Minibinder design against the YcgL domain-containing protein CS022_00620

The target was the YcgL domain-containing protein CS022_00620 from Gammaproteobacteria.

Target sequence: MFCAIYKSSKKDGMYLYVKNKDDFSDVPEVLLSNFGKPQFAMMLNLAKREKLAVVDIEKVRQSLDEEGFFLQMPPLPDQTLAHIRAQNTKL

Starting binder: SDEKEFKKLAKKQKKKLKKFKKLLKKLIKKKVSKNIINQLKNIIKSFSKELKEIEKIAKQNKKLIKELIKILKKHIKSMKEYFAFMLMMLQ

Folding the sequences together gives this model.
């Protein structure tokens, strides 16, 4: 099973997955408006056991099957505290 | 003083976390996408955990308060972006 992945033109780190390249018919109109003009990034083979760094492949597959799309939201700003934790443990 | 500014920002972030939870409840009632709801649940959990750690570090090491203020400001700005998304999806 393949899906098409698009990068958001309006929001860095936001990606949209659809079943077929250039077919956004299952994506809510309000979501597409917030996403901006989709910028094609890649095709992904969901049948392979490839791991994506920030997404669970099974959750992507389930969302495509049940909803017709998957929206990857921007990553959390977790990295900013890593530097502070290092400074705080340094006595 | 930096300590006064930190307390003000921490209180502001606590209020935003309460608003996030209220908006998330509305999205759940509207039956907005399962994948979006699950990601938003994880986001609020992460912000709540990070705020608790920021407050703990501020008590343990007052030398770090200026850097913690910078991090809190980034968290508040990021929270506003998630709010804008949630409000748009509630239209």
């Amino acid at each position: 099973m393949f899906c098409a992945i698009y990068k958001s033109s309006k929001k860095d780190g936001m990606y949209l997955y659809v079943k077929n390249k250039d077919d956004f018919s299952d994506v809510p109109e309000v979501l597409l408006s917030n996403f901006g003009k989709p910028q094609f990034a890649m095709m992904l083979n969901l049948a392979k056991r490839e791991k994506l760094a920030v997404v669970d492949i099974e959750k992507v597959r389930q969302s495509l099957d049940e909803e017709g799309f998957f929206l990857q939201m921007p990553p959390l700003p977790d990295q900013t505290l890593a530097h502070i934790r290092a400074q705080n443990t340094k006595l | 003083s930096d300590e006064k500014e930190f307390k003000k920002l921490a209180k502001k972030q606590k209020k935003k976390l309460k608003k996030f939870k209220k908006l998330l409840k509305k999205l759940i009632k509207k039956k907005v996408s399962k994948n979006i709801i699950n990601q938003l649940k994880n986001i609020i959990k992460s912000f709540s955990k990070e705020l608790k750690e920021i407050e703990k570090i501020a008590k343990q090491n007052k030398k770090l308060i200026k850097e913690l203020i910078k991090i809190l400001k980034k968290h508040i700005k990021s929270m506003k972006e998630y709010f804008a998304f949630m409000l748009m999806m509630l239209q």

All structures and binding effects were computed predictions, not measurements.

The first step was E50Q+L68M. Binder E50, in helix 2, touched target D78 and L81 and formed a salt bridge with R85; binder L68, in helix 3, grazed target I84. The predicted grip was essentially unchanged, so the starting design remained the baseline. Q50 kept only target L81 while M68 packed against I84, perhaps offsetting the loss.

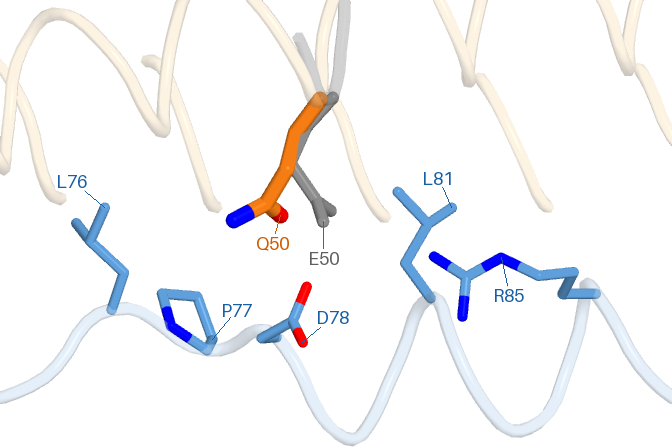
E50Q near target D78, L81 and R85, with the old side chain gray, the new one orange and target residues blue. These views use one predicted model apiece and draw its polar contacts as dashes; the description keeps to bonds found in a majority of the models.

In K56M+L64F+M86F, only L64, in helix 3, had steady partners beforehand, target Q87 and N88. With these replacements installed, the binder was predicted to be superior and became the baseline. F64 added target I84 and F86 reached M73, while M56 made no lasting contact. The added aromatic packing probably helped.

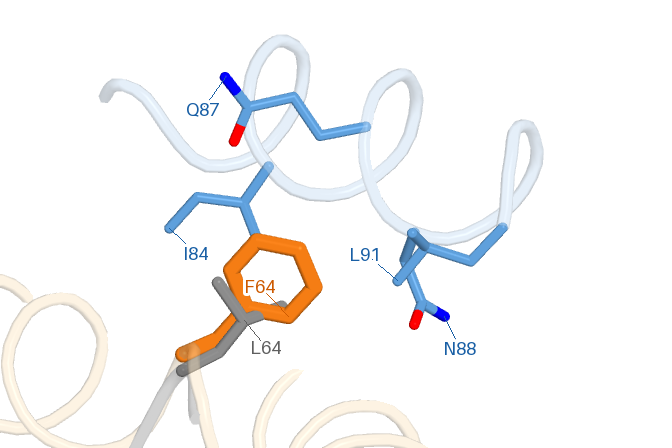
L64F beside target I84, Q87 and N88.

E50K+I71V replaced a glutamate that now touched only target L81 and a helix 3 isoleucine lying against L81 and I84. The pair improved predicted binding and was kept. K50 lay along target L76 and L81 and formed a salt bridge with D78, apparently outweighing its proximity to positive R85. V71 shifted to target T80.

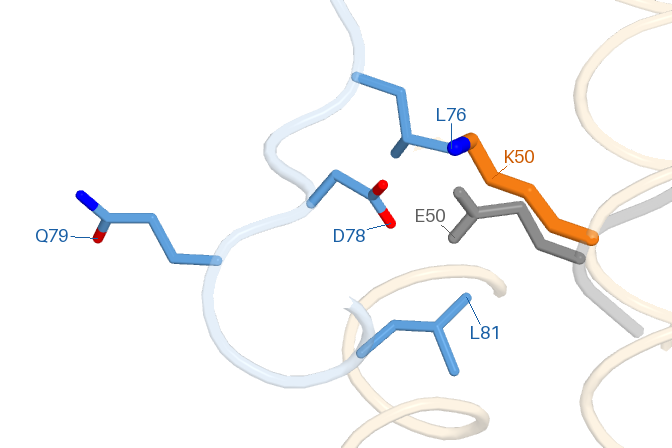
E50K with target L76, D78 and L81.

K50E restored glutamate in place of the lysine spanning target L76, D78 and L81. The computed consequence for complex formation was a loss, so K50 stayed. E50 touched only target L81. This single replacement showed that lysine mattered, probably by complementing the negative charge of target D78.

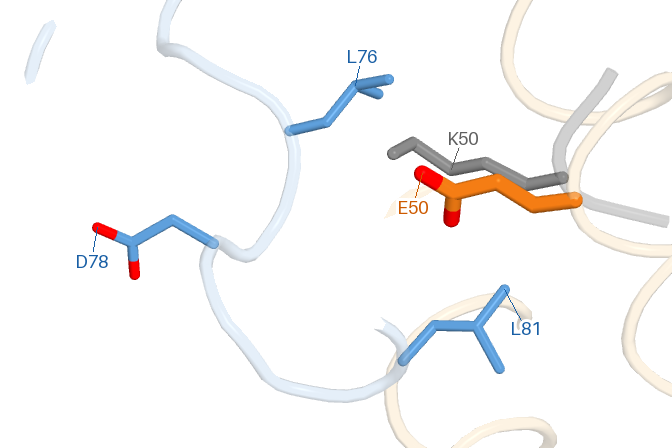
K50E with target L76, D78 and L81.

K74E+S78A altered helix 3 residues that only brushed target T80 and L76, respectively. The modelled grip was tighter, and both were carried forward. E74 hydrogen-bonded to target T80, A78 rested on P77, and binder H75 gained a hydrogen bond to that proline's backbone. Any of these could have contributed.

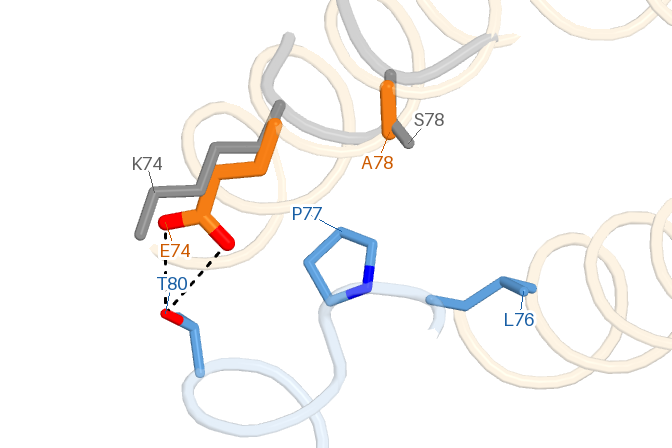
K74E+S78A near target L76, P77 and T80.

F64T+F86S removed two rings, the first from target I84, Q87 and N88 and the second from M73. The resulting binder was predicted to be about equivalent, and the baseline stood. T64 kept only target I84, and S86 had no stable partner. New contacts from binder Q39 and I43 to target M73 and L76 may have compensated.

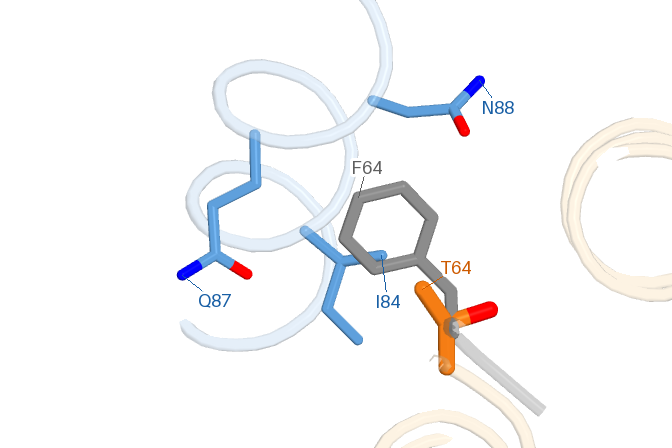
F64T beside target I84, Q87 and N88.

S46G removed a helix 2 side chain that scarcely reached target L76. It improved computed binding and was adopted. Glycine made little contact itself, but binder F47, K50 and E53 gained packing against target P77, D78 and L81, respectively. The extra room may have let the target loop settle closer.

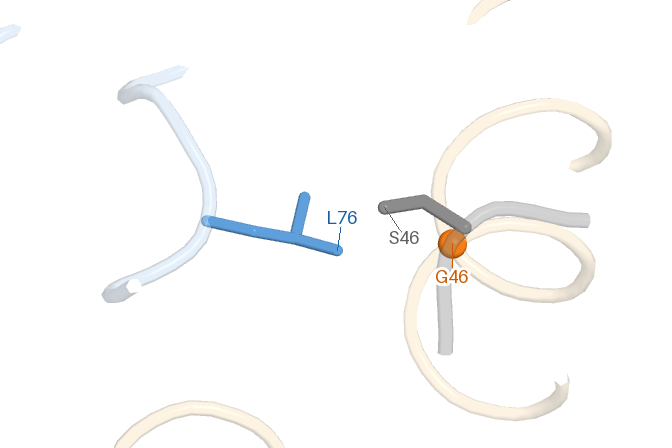
S46G next to target L76.

Q39N+A78S shortened a helix 2 glutamine that bonded to the backbone of target L71 and touched M73, and restored serine opposite target P77. The predicted effect on complex formation was a gain, giving a new baseline. Both positions kept their partners, so the contacts did not explain the improvement.

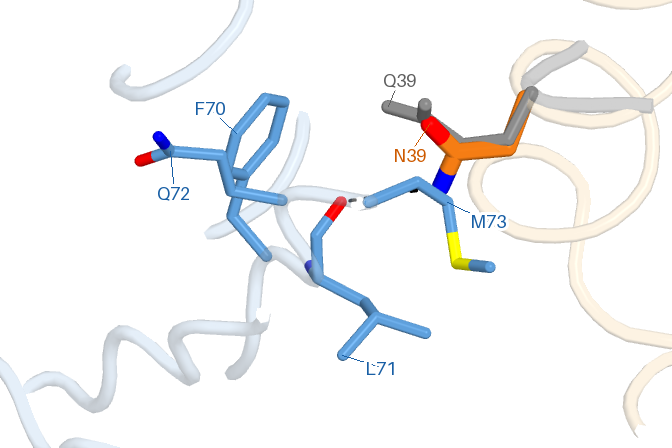
Q39N alongside target F70, L71 and M73.

S33E+K34E changed the entry to helix 2, where S33 and the K34 backbone hydrogen-bonded to target E67. The predicted grip was about the same, and neither was kept. E33 traded its bond for packing against target P28, E67 and F69, possibly an even exchange. E34 retained the backbone bond.

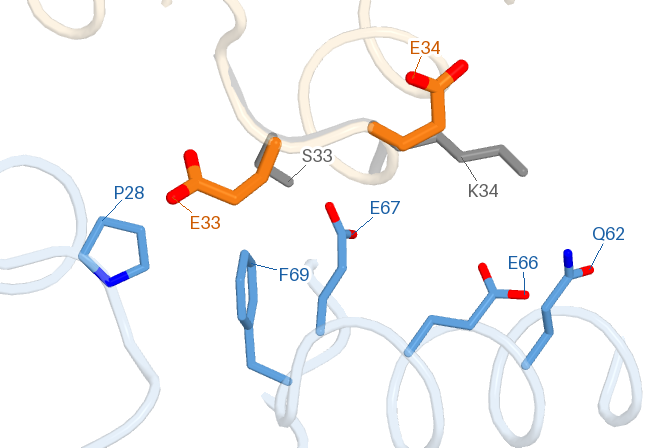
S33E+K34E near target P28, E67 and F69.

F47W+K50R+F64L changed the ring on target L76 and P77, the lysine paired with D78, and the ring on I84, Q87 and N88. With all three, the binder was predicted to be inferior and was set aside. W47 kept its partners and R50 the salt bridge, but L64 touched only target N88, and binder H75 lost target P77. Greater bulk may have disturbed the fit around that loop.

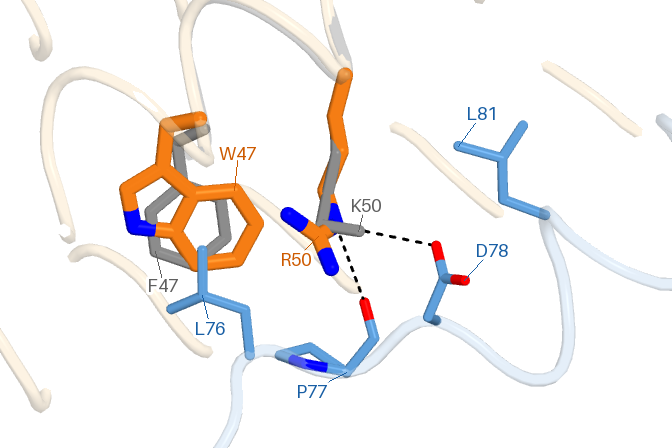
F47W+K50R with target L76, P77, D78 and L81.

F64Y+L68W enlarged two helix 3 residues that shared target I84, with F64 also covering Q87 and N88. This reduced predicted binding, and the baseline held. Both still touched target I84, but Y64 lost N88, as did binder Q60, and binder I57 lost target I84. Crowding between the helices was a plausible cause.

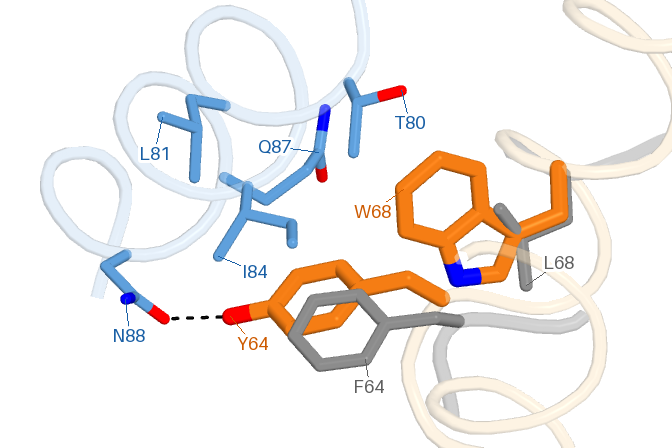
F64Y+L68W facing target I84, Q87 and N88.

F85Q+F86Y came late in helix 3, where F85 contacted target M14, N34, L71 and M73, and F86 touched M73. The computed result was a large loss in complex formation, and the pair was dropped. Q85 touched only target K11, although Y86 added L71. Withdrawing a ring from a largely hydrophobic patch was the likeliest cause.

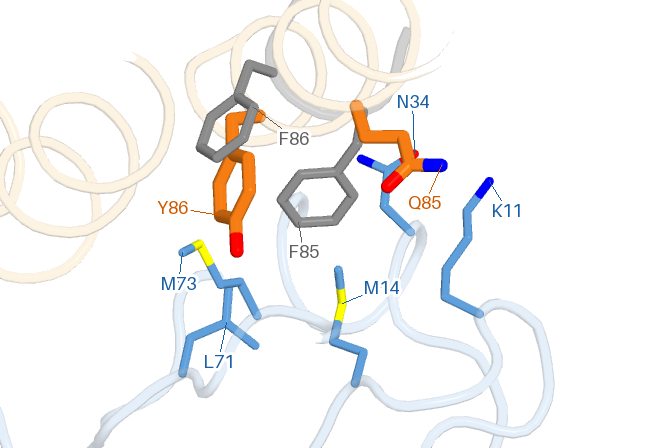
F85Q+F86Y among target K11, M14, N34, L71 and M73.

K34N replaced a residue whose backbone bonded to target E67. The modelled grip was neither tighter nor looser, so K34 remained. The bond persisted, as expected of a main-chain interaction. Binder N35 gained contacts with target S63 and F69, while binder I36 lost target L71.

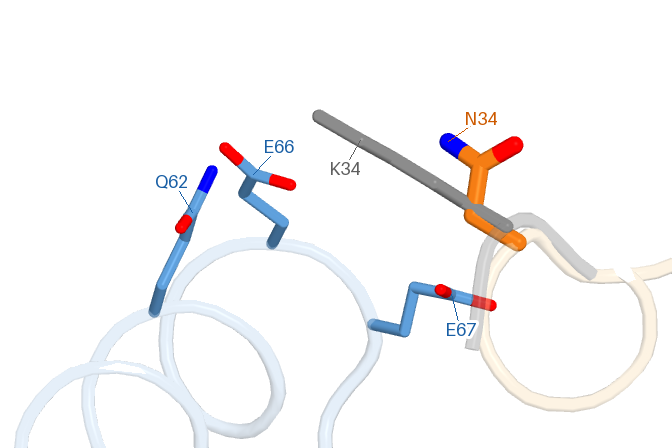
K34N near target Q62, E66 and E67.

S33H+G46Y replaced the serine bonded to target E67 and the glycine skimming L76. With these installed, the binder was predicted to be far inferior and was not retained. H33 packed against target P28, E67 and F69. Y46 engaged target L76, P77 and D78, but binder K50 lost its packing there. Since E33 had been tolerated with similar contacts, an intruding tyrosine seemed the likelier cause.

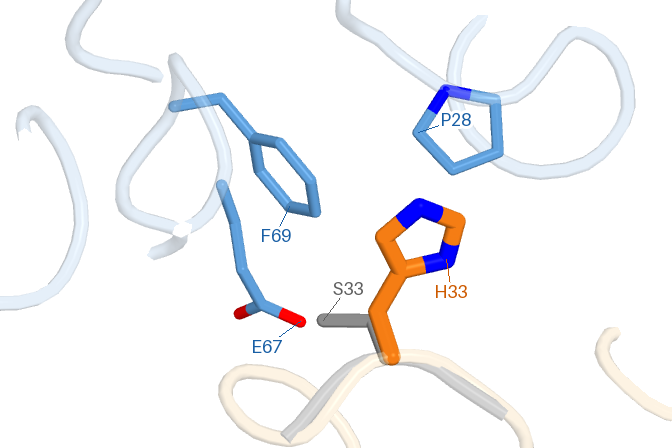
S33H near target P28, E67 and F69.

N35Y+N39S changed two helix 2 asparagines bonded to the backbone of target L71. N35 also contacted target E67 and F70, and N39 touched M73. The pair sharply reduced predicted binding and was discarded. Y35 lay against target Q62, S63, E66 and E67, while S39 hardly reached L71 or M73. Those new contacts apparently could not replace the hold on the target strand.

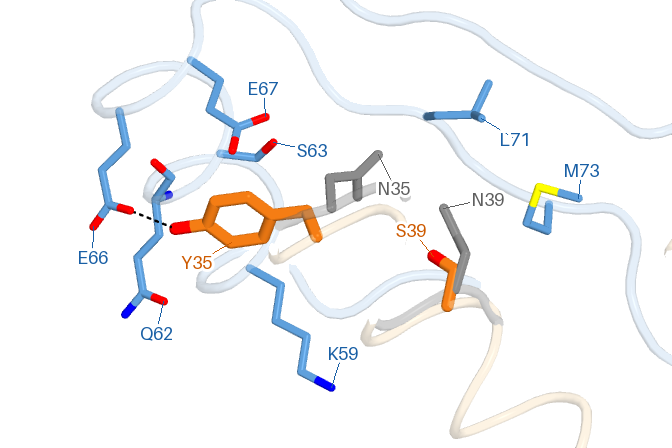
N35Y+N39S with target Q62, E66, E67, L71 and M73.

F47H+F64L exchanged the ring on target L76 and P77 and the ring on I84, Q87 and N88. It made no appreciable difference to predicted complex formation, and the baseline stayed. H47 kept only target L76 and L64 only N88, suggesting that the lost contacts were dispensable.

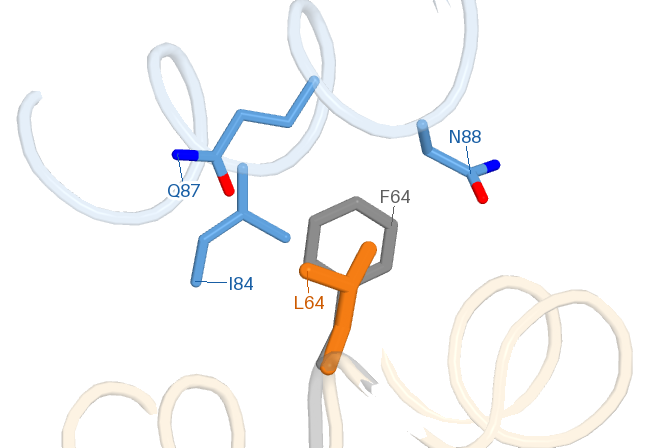
F64L beside target I84, Q87 and N88.

N35G+F85W removed the side chain touching target F70 and L71 and enlarged the ring on M14, N34, L71 and M73. The predicted grip was much as before, and neither was adopted. G35 kept only its backbone bond to target E67, while W85 retained M14, L71 and M73. Either N35 was dispensable with N39 present, or tryptophan compensated.

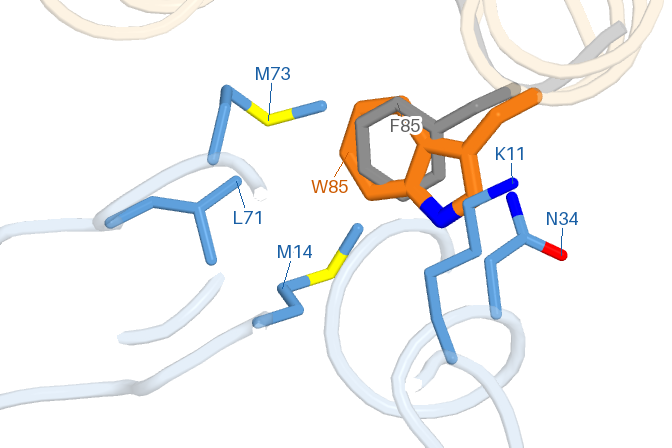
F85W among target M14, N34, L71 and M73.

The best design carried Q39N+S46G+E50K+K56M+L64F+I71V+K74E+M86F. It had a confidently modelled interface and was predicted to bind far better than the start.

Final binder: SDEKEFKKLAKKQKKKLKKFKKLLKKLIKKKVSKNIINNLKNIIKGFSKKLKEIEMIAKQNKKFIKELIKVLKEHIKSMKEYFAFFLMMLQ

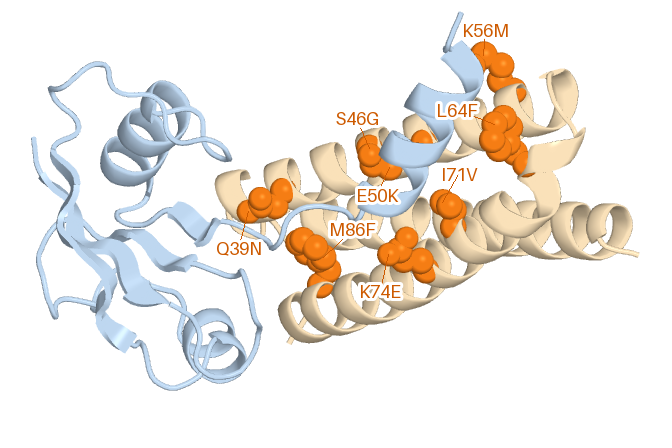
The final complex, with the target pale blue, the binder pale orange and side chains differing from the start as orange spheres.

The predictions favored lysine at binder position 50, opposite target D78, and glycine at 46, beside target L76; single replacements supported both. Combined replacements pointed to an aromatic residue at binder 85 against target M14, L71 and M73, and to asparagine at 39, accompanied by another at 35, for hydrogen bonds to the backbone of target L71. Binder F47, H75 and Y82 lined the target loop around P74 to P77, while hydrophobic residues at binder 54, 57, 64, 68 and 71 covered the target helix from T80 to N88.

Binder positions 34 and 64 tolerated some variation. The predictions argued against glutamate at 50 and, less directly, against bulk at 46, glutamine at 85, replacing both asparagines, or enlarging 47 with 50 or 64 with 68.